# Substitutions in a nanobody modeled against RecR

The target was the bacterial recombination protein RecR.

Target sequence: MSWNYGARSCLICKDIKRDSSLICVVEDPADIYTFEKNSIFNGIYHVLGGLLSPLDGIGPEDINISTLINRLKTGDEIIIATNSSIEGETTSLYIAKLLGEKSINVTRLARGIPMGANLEYIDDATIQRAIEGRTAL

Starting nanobody, numbered sequentially rather than by an antibody scheme: EVQLVESGGGVVQPGGSLRLSCAASGSTFNIRAMAWYRQAPGKQRELVALIFDNGNIYSADSVKGRFTISRVNAKDTVYLQMNSLRPEDTALYYCYMKLGSSDDPDEYWGQGTLVTVSS

Co-folded model of the target and the binder:
């Protein structure tokens, strides 16, 4: 891999071949590697640098939320890819609320049953989300 | 080159209805967002309503409940159903489309269609 993941996400954001109107919102730079290693994502990234945690005193001013809001333009889409922890869900809902009155498409990664998974070993929250996201045949 | 063609403007009495349409012509691809803007004389252009490719909708507070935006992706066409029209809705209405391409330009505007609501 020839590009430096240790740098800020600016290198990917400057790639004119990518769709700059499609922004994947991740917790930290290491998450970018997860998406990039399979070359399946054509957009750019925004690194929050943390998650909201009221119990730990981590609020919106402590992570890169204002910079996210300021970079967005009418018609952009963000894909919230924070983890399914309480902090991750809190952060995703907060961002969605901030942008709910704006002309920004706010989406979240689909969550479902991994291929080949035994339902017996999957946590209740994942099963619930899979049922909610069920599709017709 | 993509071109946007609006239609459906005209003169209508207060309380009346109009349906605007706008179709993209030329080479088209994934259209991420379709929208209507309007500009009244002496005022700045404002976003009226926007619809995304996944169906999510934004509408300005001034038109909520009266205007409905919709799109038909197979025809690359966006519509604005305008009900309960008021004199303050009088404006030049512009079609807007944003493509999901990294190539410039990725935003396109129509020439506008005039809507006049007169008592």

All structures and binding outcomes described here were predicted computationally, not measured.

## L50P + S101G

The first variant modeled was L50P + S101G, and it appeared to impair binding severely. Binder Leu50 in CDR2 had grazed target Thr74 and Gly75, and binder Ser101 in CDR3 had grazed target Asp19. The variant could not be placed reliably. Proline may have distorted the strand supporting CDR2, although its effect was not isolated. The starting design remained the current lead.

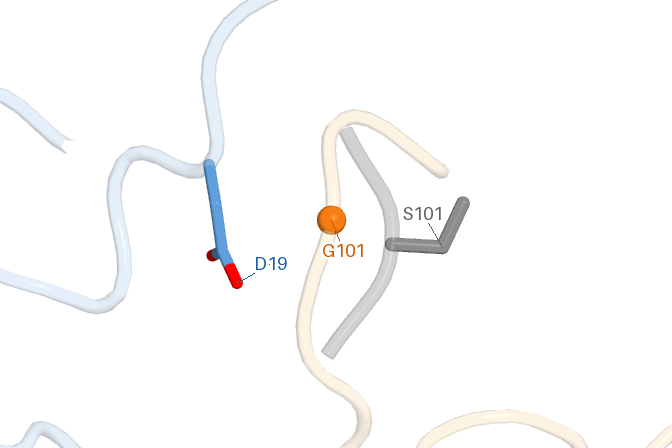
S101G beside target Asp19, with the old side chain in gray, the new residue in orange and the target in blue. Only one of the repeated predictions is pictured each time, with dashes for its possible hydrogen bonds; some don't hold up in repeat predictions, and the text doesn't count them.

## D53R + N56E

With D53R + N56E present, the binder's hold was predicted to loosen. In CDR2, Asp53 had sat near the like-charged target Glu77, while Asn56 had hydrogen-bonded to target Asn105. Arginine might have relieved the repulsion, but no dependable pose emerged to show what either substitution did. Neither was retained.

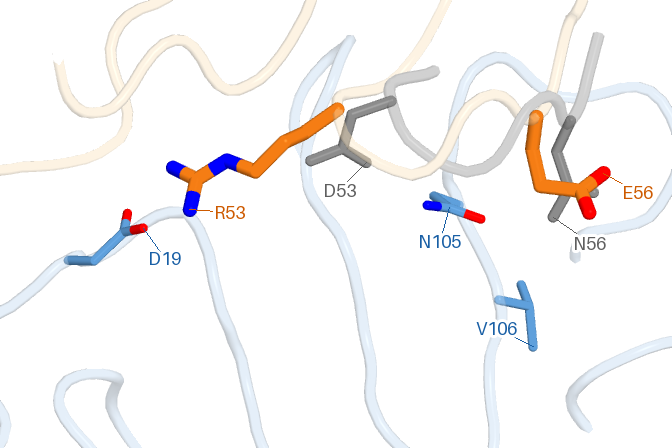
D53R and N56E with target Asp19, Asn105 and Val106.

## S101G + D103G

The S101G + D103G form gripped the target more tightly in the prediction and became the current lead. Binder Asp103 had lacked a steady partner, whereas Gly103 formed a backbone-to-backbone hydrogen bond with target Lys17. Binder Gly101 only brushed target Asn42. Elsewhere in CDR3, Asp104 gained a hydrogen bond to target Ser20 and Pro105 settled against target Ser21, although Ser102 no longer packed against target Lys17. The glycines plausibly let CDR3 bend to fit this target loop.

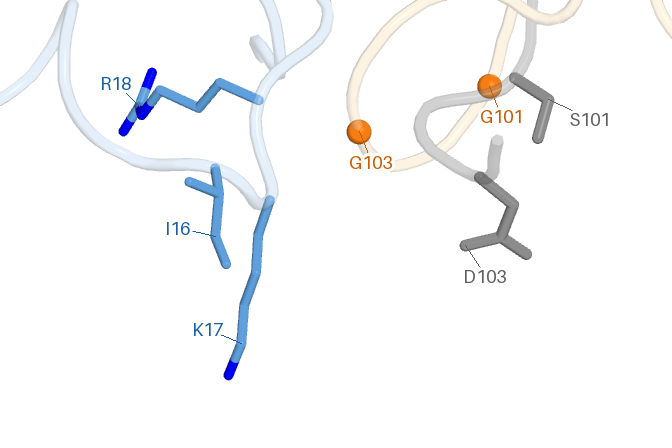
S101G and D103G near target Ile16, Lys17 and Arg18, with the previous binder superimposed on the new pose.

## L50M

Modeling L50M indicated enhanced binding, and the substitution was carried forward. Where leucine had scarcely reached target Thr74 and Gly75, the longer, unbranched methionine rested against both, probably filling space beside the small glycine. Binder Arg32 also recovered a salt bridge to target Glu77, and the backbone of binder Gly101 gained hydrogen bonds to target Asp19 and Asn42.

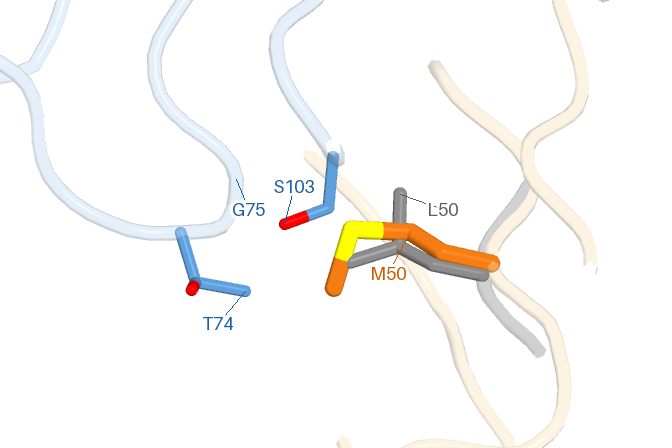
L50M with target Thr74, Gly75 and Ser103.

## G100H + D104G

Once G100H + D104G was introduced, the computed hold loosened, and the pair was not kept. Binder His100, like the glycine before it, made only marginal contact, while Gly104 lost the aspartate's hydrogen bond to target Ser20. Binder Phe52 and Lys98 also lost packing against target Ser103 and Gly75, respectively. Added bulk at position 100 may have shifted the interface, but the two effects were not separated.

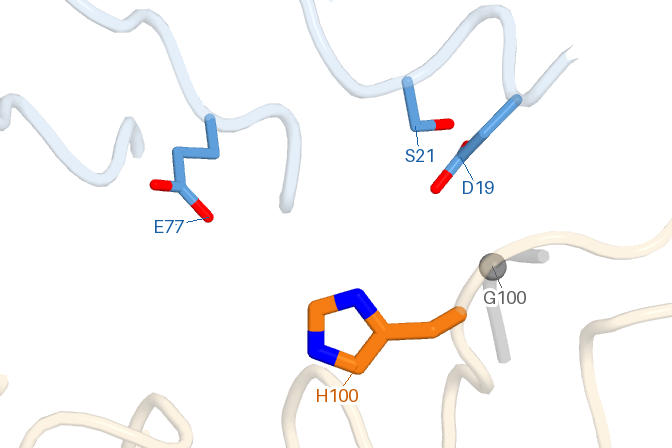
G100H with target Asp19, Ser21 and Glu77.

## G103K

The G103K form was predicted to grip less tightly, so glycine stayed. Binder Gly103 had by now paired its backbone with those of target Lys17, Arg18 and Ser20, whereas lysine found no steady partner. Neighboring CDR3 contacts with target Ser20, Ser21 and Asn42 also disappeared. This close backbone approach probably depended on glycine's small size or conformational freedom, since aspartate had not achieved it either.

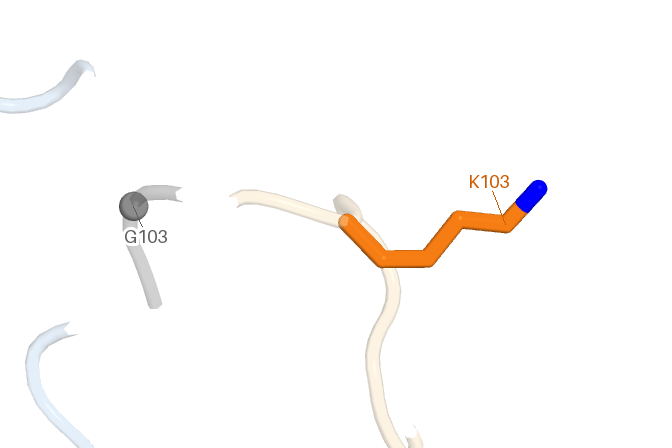
G103K with the previous binder superimposed on the new pose, and no target residue near enough to draw.

## D104N

When D104N was modeled, binding appeared essentially unaffected, and the current lead stood. The hydrogen bond from binder Asp104 to target Ser20 gave way to a glancing contact, suggesting that neither this bond nor the negative charge contributed much.

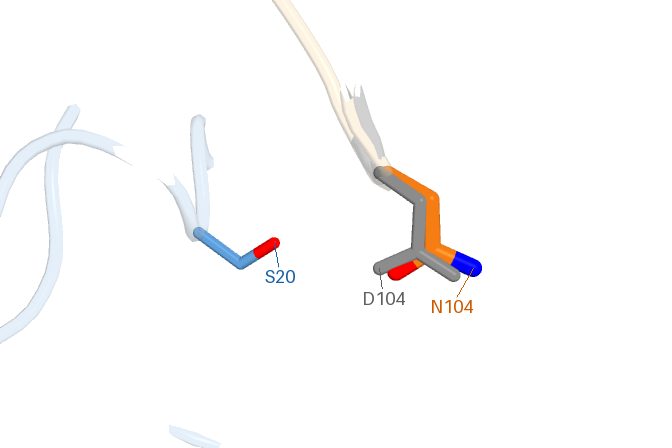
D104N beside target Ser20.

## F52L

With F52L in place, the predicted hold loosened sharply, and phenylalanine was retained. This CDR2 ring had lain across target Gly75, Ser103, Ile104 and Asn105, and without it no credible complex was obtained. Leucine is also hydrophobic, so the patch seemed to call for the breadth and flatness of an aromatic ring.

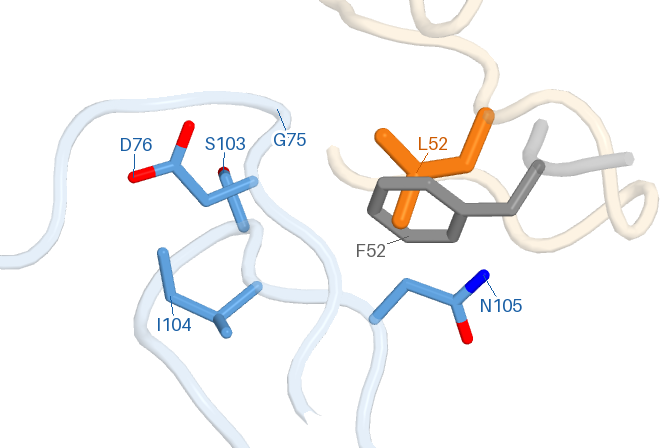
F52L with target Gly75, Asp76, Ser103, Ile104 and Asn105.

## D53G + N56K

The D53G + N56K form gripped about as tightly as the current lead in the model and was not adopted. Binder Gly53 removed the negative charge near target Glu77. Binder Lys56 exchanged the hydrogen bond to target Asn105 for packing against it and a hydrogen bond to the backbone of target Ile104. Binder Gly103 lost its bond to target Ser20, so gains and losses may have canceled.

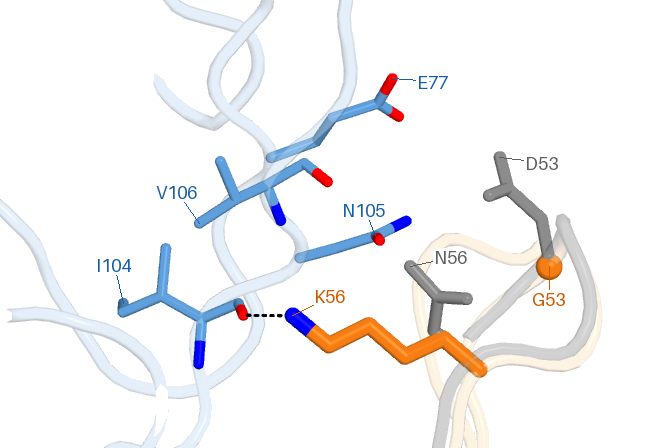
D53G and N56K with target Glu77, Ile104, Asn105 and Val106.

## Y58W + K98R

As modeled, Y58W + K98R appeared to impair binding and was set aside. Binder Trp58 kept the tyrosine's packing against target Lys102 and Ser103, but not Glu101. In CDR3, Arg98 preserved the salt bridge to target Asp76 and the hydrogen bond to the target Thr74 backbone, yet lost packing against target Gly75 and approached the positive target Lys73. Binder Gly103 also lost its bonds to target Lys17 and Arg18. Either repulsion or extra bulk could have been responsible.

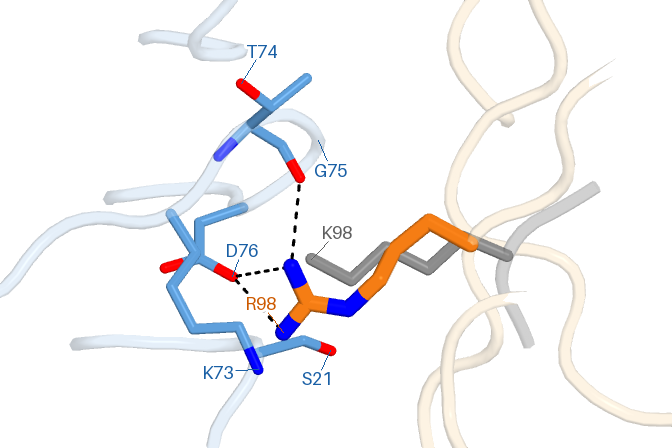
K98R with target Ser21, Lys73, Thr74, Gly75 and Asp76.

## F52L + Y58F + G100R

Given F52L + Y58F + G100R, the hold was computed to loosen greatly, and none was kept. Binder Phe52 and Tyr58 had together covered target Glu101 through Asn105, while binder Gly100 had skimmed target Asp19 and Ser21. No reliable pose remained. F52L alone had caused a similar loss, so little could be inferred about its companions.

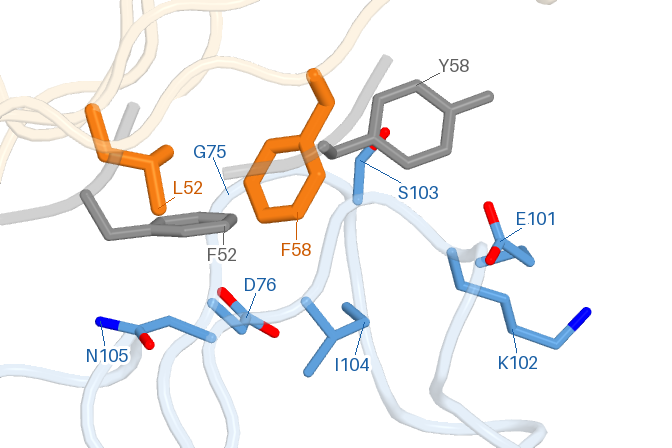
F52L and Y58F with target Gly75, Asp76 and Glu101 through Asn105.

## F52P

The F52P form was expected to grip far less tightly and was discarded. Its position on the target could not be established. Proline removed the aromatic surface and may also have strained the CDR2 backbone, although the leucine result suggested that losing the ring was sufficient.

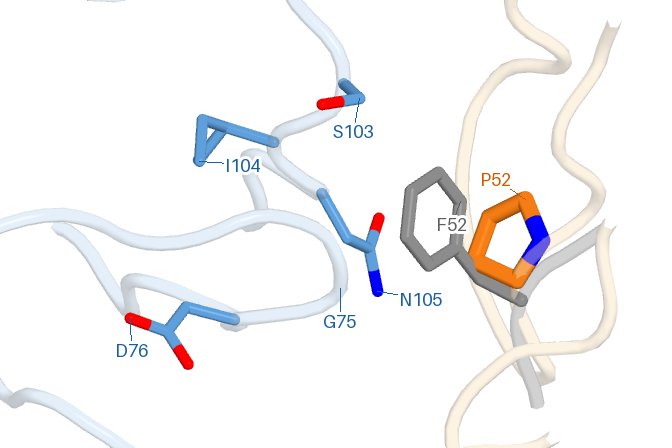
F52P with target Gly75, Asp76 and Ser103 through Asn105.

## R32K + K98Q + G100L

Modeling R32K + K98Q + G100L pointed to impaired binding, leaving the current lead unchanged. In CDR1, Lys32 hydrogen-bonded to target Ser21 and Gly75 but lacked the arginine's salt bridges to target Asp19 and Glu77. Neutral binder Gln98 lost the salt bridge to target Asp76, and binder Leu100 merely brushed target Asp19. Lost charge pairing was a likely cause, though no substitution was tested alone.

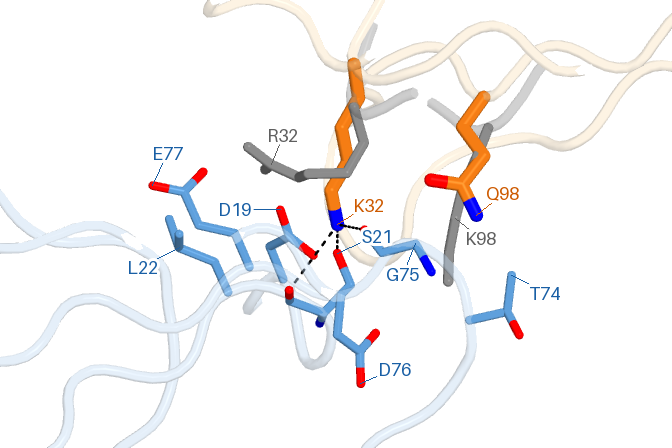
R32K and K98Q with target residues including Asp19, Ser21, Asp76 and Glu77.

## D53G + S102D + D104G

With D53G + S102D + D104G present, the predicted hold tightened, and all three entered the current lead. Binder Gly53 removed the like charge near target Glu77. Binder Asp102 hydrogen-bonded to target Asn42, replacing the serine's bond to the target Lys17 backbone. Binder Gly104 paired its backbone with that of target Ser20, against which binder Pro105 now also rested, while binder Gly103 gave up its bonds to target Arg18 and Ser20. D53G and D104G had each appeared earlier in variants that brought no gain, so the benefit may have depended on Asp102 or on the combination.

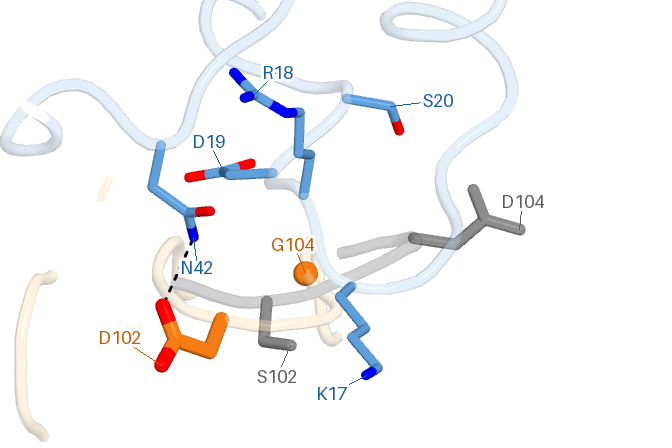
S102D and D104G with target Lys17 through Ser20 and Asn42.

## G101E

The G101E form gripped far less tightly in the prediction, and glycine was kept. The backbone hydrogen bond from binder Gly101 to target Asp19 dwindled to slight contact, and binder Gly104 and Pro105 lost their contacts with target Ser20. A bulky acidic side chain beside the target aspartate probably pushed the loop away.

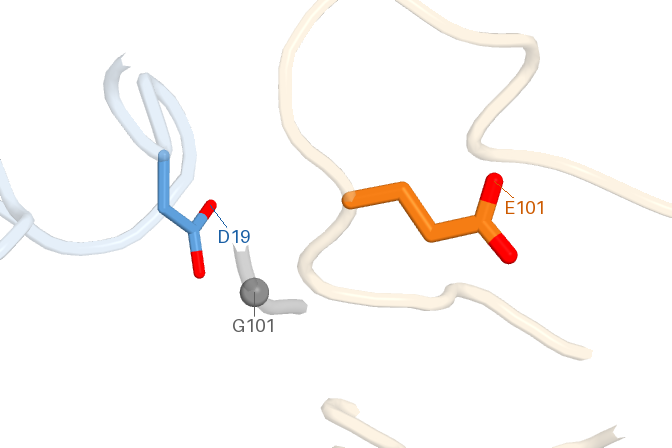
G101E beside target Asp19.

## R32Q + N54H

When R32Q + N54H was modeled, binding appeared severely impaired, and neither substitution was retained. Binder Arg32 had bridged target Asp19 and Glu77 and contacted target Ser21 and Leu22, while binder Asn54 had hydrogen-bonded to target Asn105. The variant had no trustworthy pose. Loss of the positive charge was a plausible cause, but His54 could also have contributed.

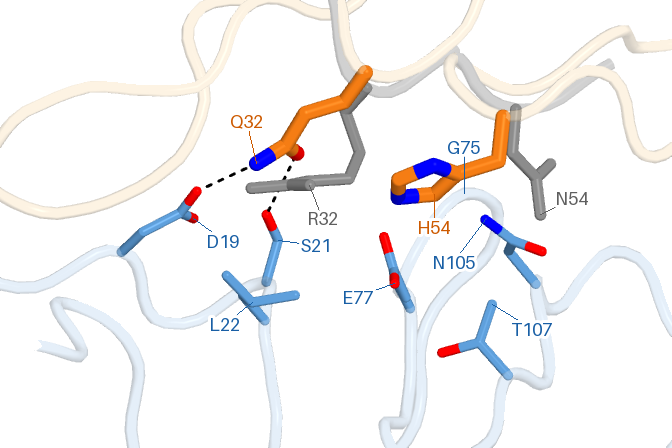
R32Q and N54H with target residues including Asp19, Glu77 and Asn105.

## Final design and predicted preferences

The best design carried L50M + D53G + S101G + S102D + D103G + D104G. It was predicted to bind far better than the starting nanobody, with moderate confidence in the modeled interface.

Final sequence: EVQLVESGGGVVQPGGSLRLSCAASGSTFNIRAMAWYRQAPGKQRELVAMIFGNGNIYSADSVKGRFTISRVNAKDTVYLQMNSLRPEDTALYYCYMKLGGDGGPDEYWGQGTLVTVSS

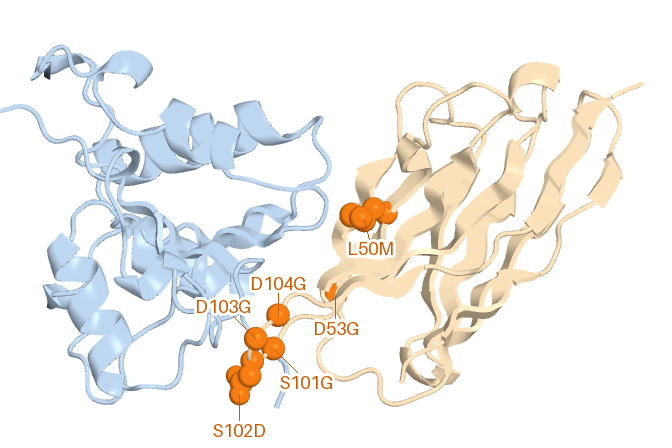
The final complex, with the target in pale blue, the binder in pale orange and side chains differing from the start as orange spheres.

The predictions favored positive residues opposite the target's acidic groups: binder Arg32 for target Asp19 and Glu77, and binder Lys98 for target Asp76. Framework Lys64 paired with target Glu101 but was never varied. In CDR2, they favored aromatic Phe52 and a long, flexible Met50 over the surface around target Gly75. Binder Tyr58 extended the packing, and binder Asn54 and Asn56 supplied hydrogen bonds to target Asn105. In CDR3, they favored glycines at 101, 103 and 104, whose backbones met target Lys17 through Ser20, together with Asp102 reaching target Asn42 and Pro105 resting against target Ser20 and Ser21.

They argued against leucine or proline at binder position 52, glutamate at 101 and lysine at 103. Proline at 50, bulky residues at 100 and replacement of Arg32 or Lys98 also looked unfavorable, although these were examined only in combination.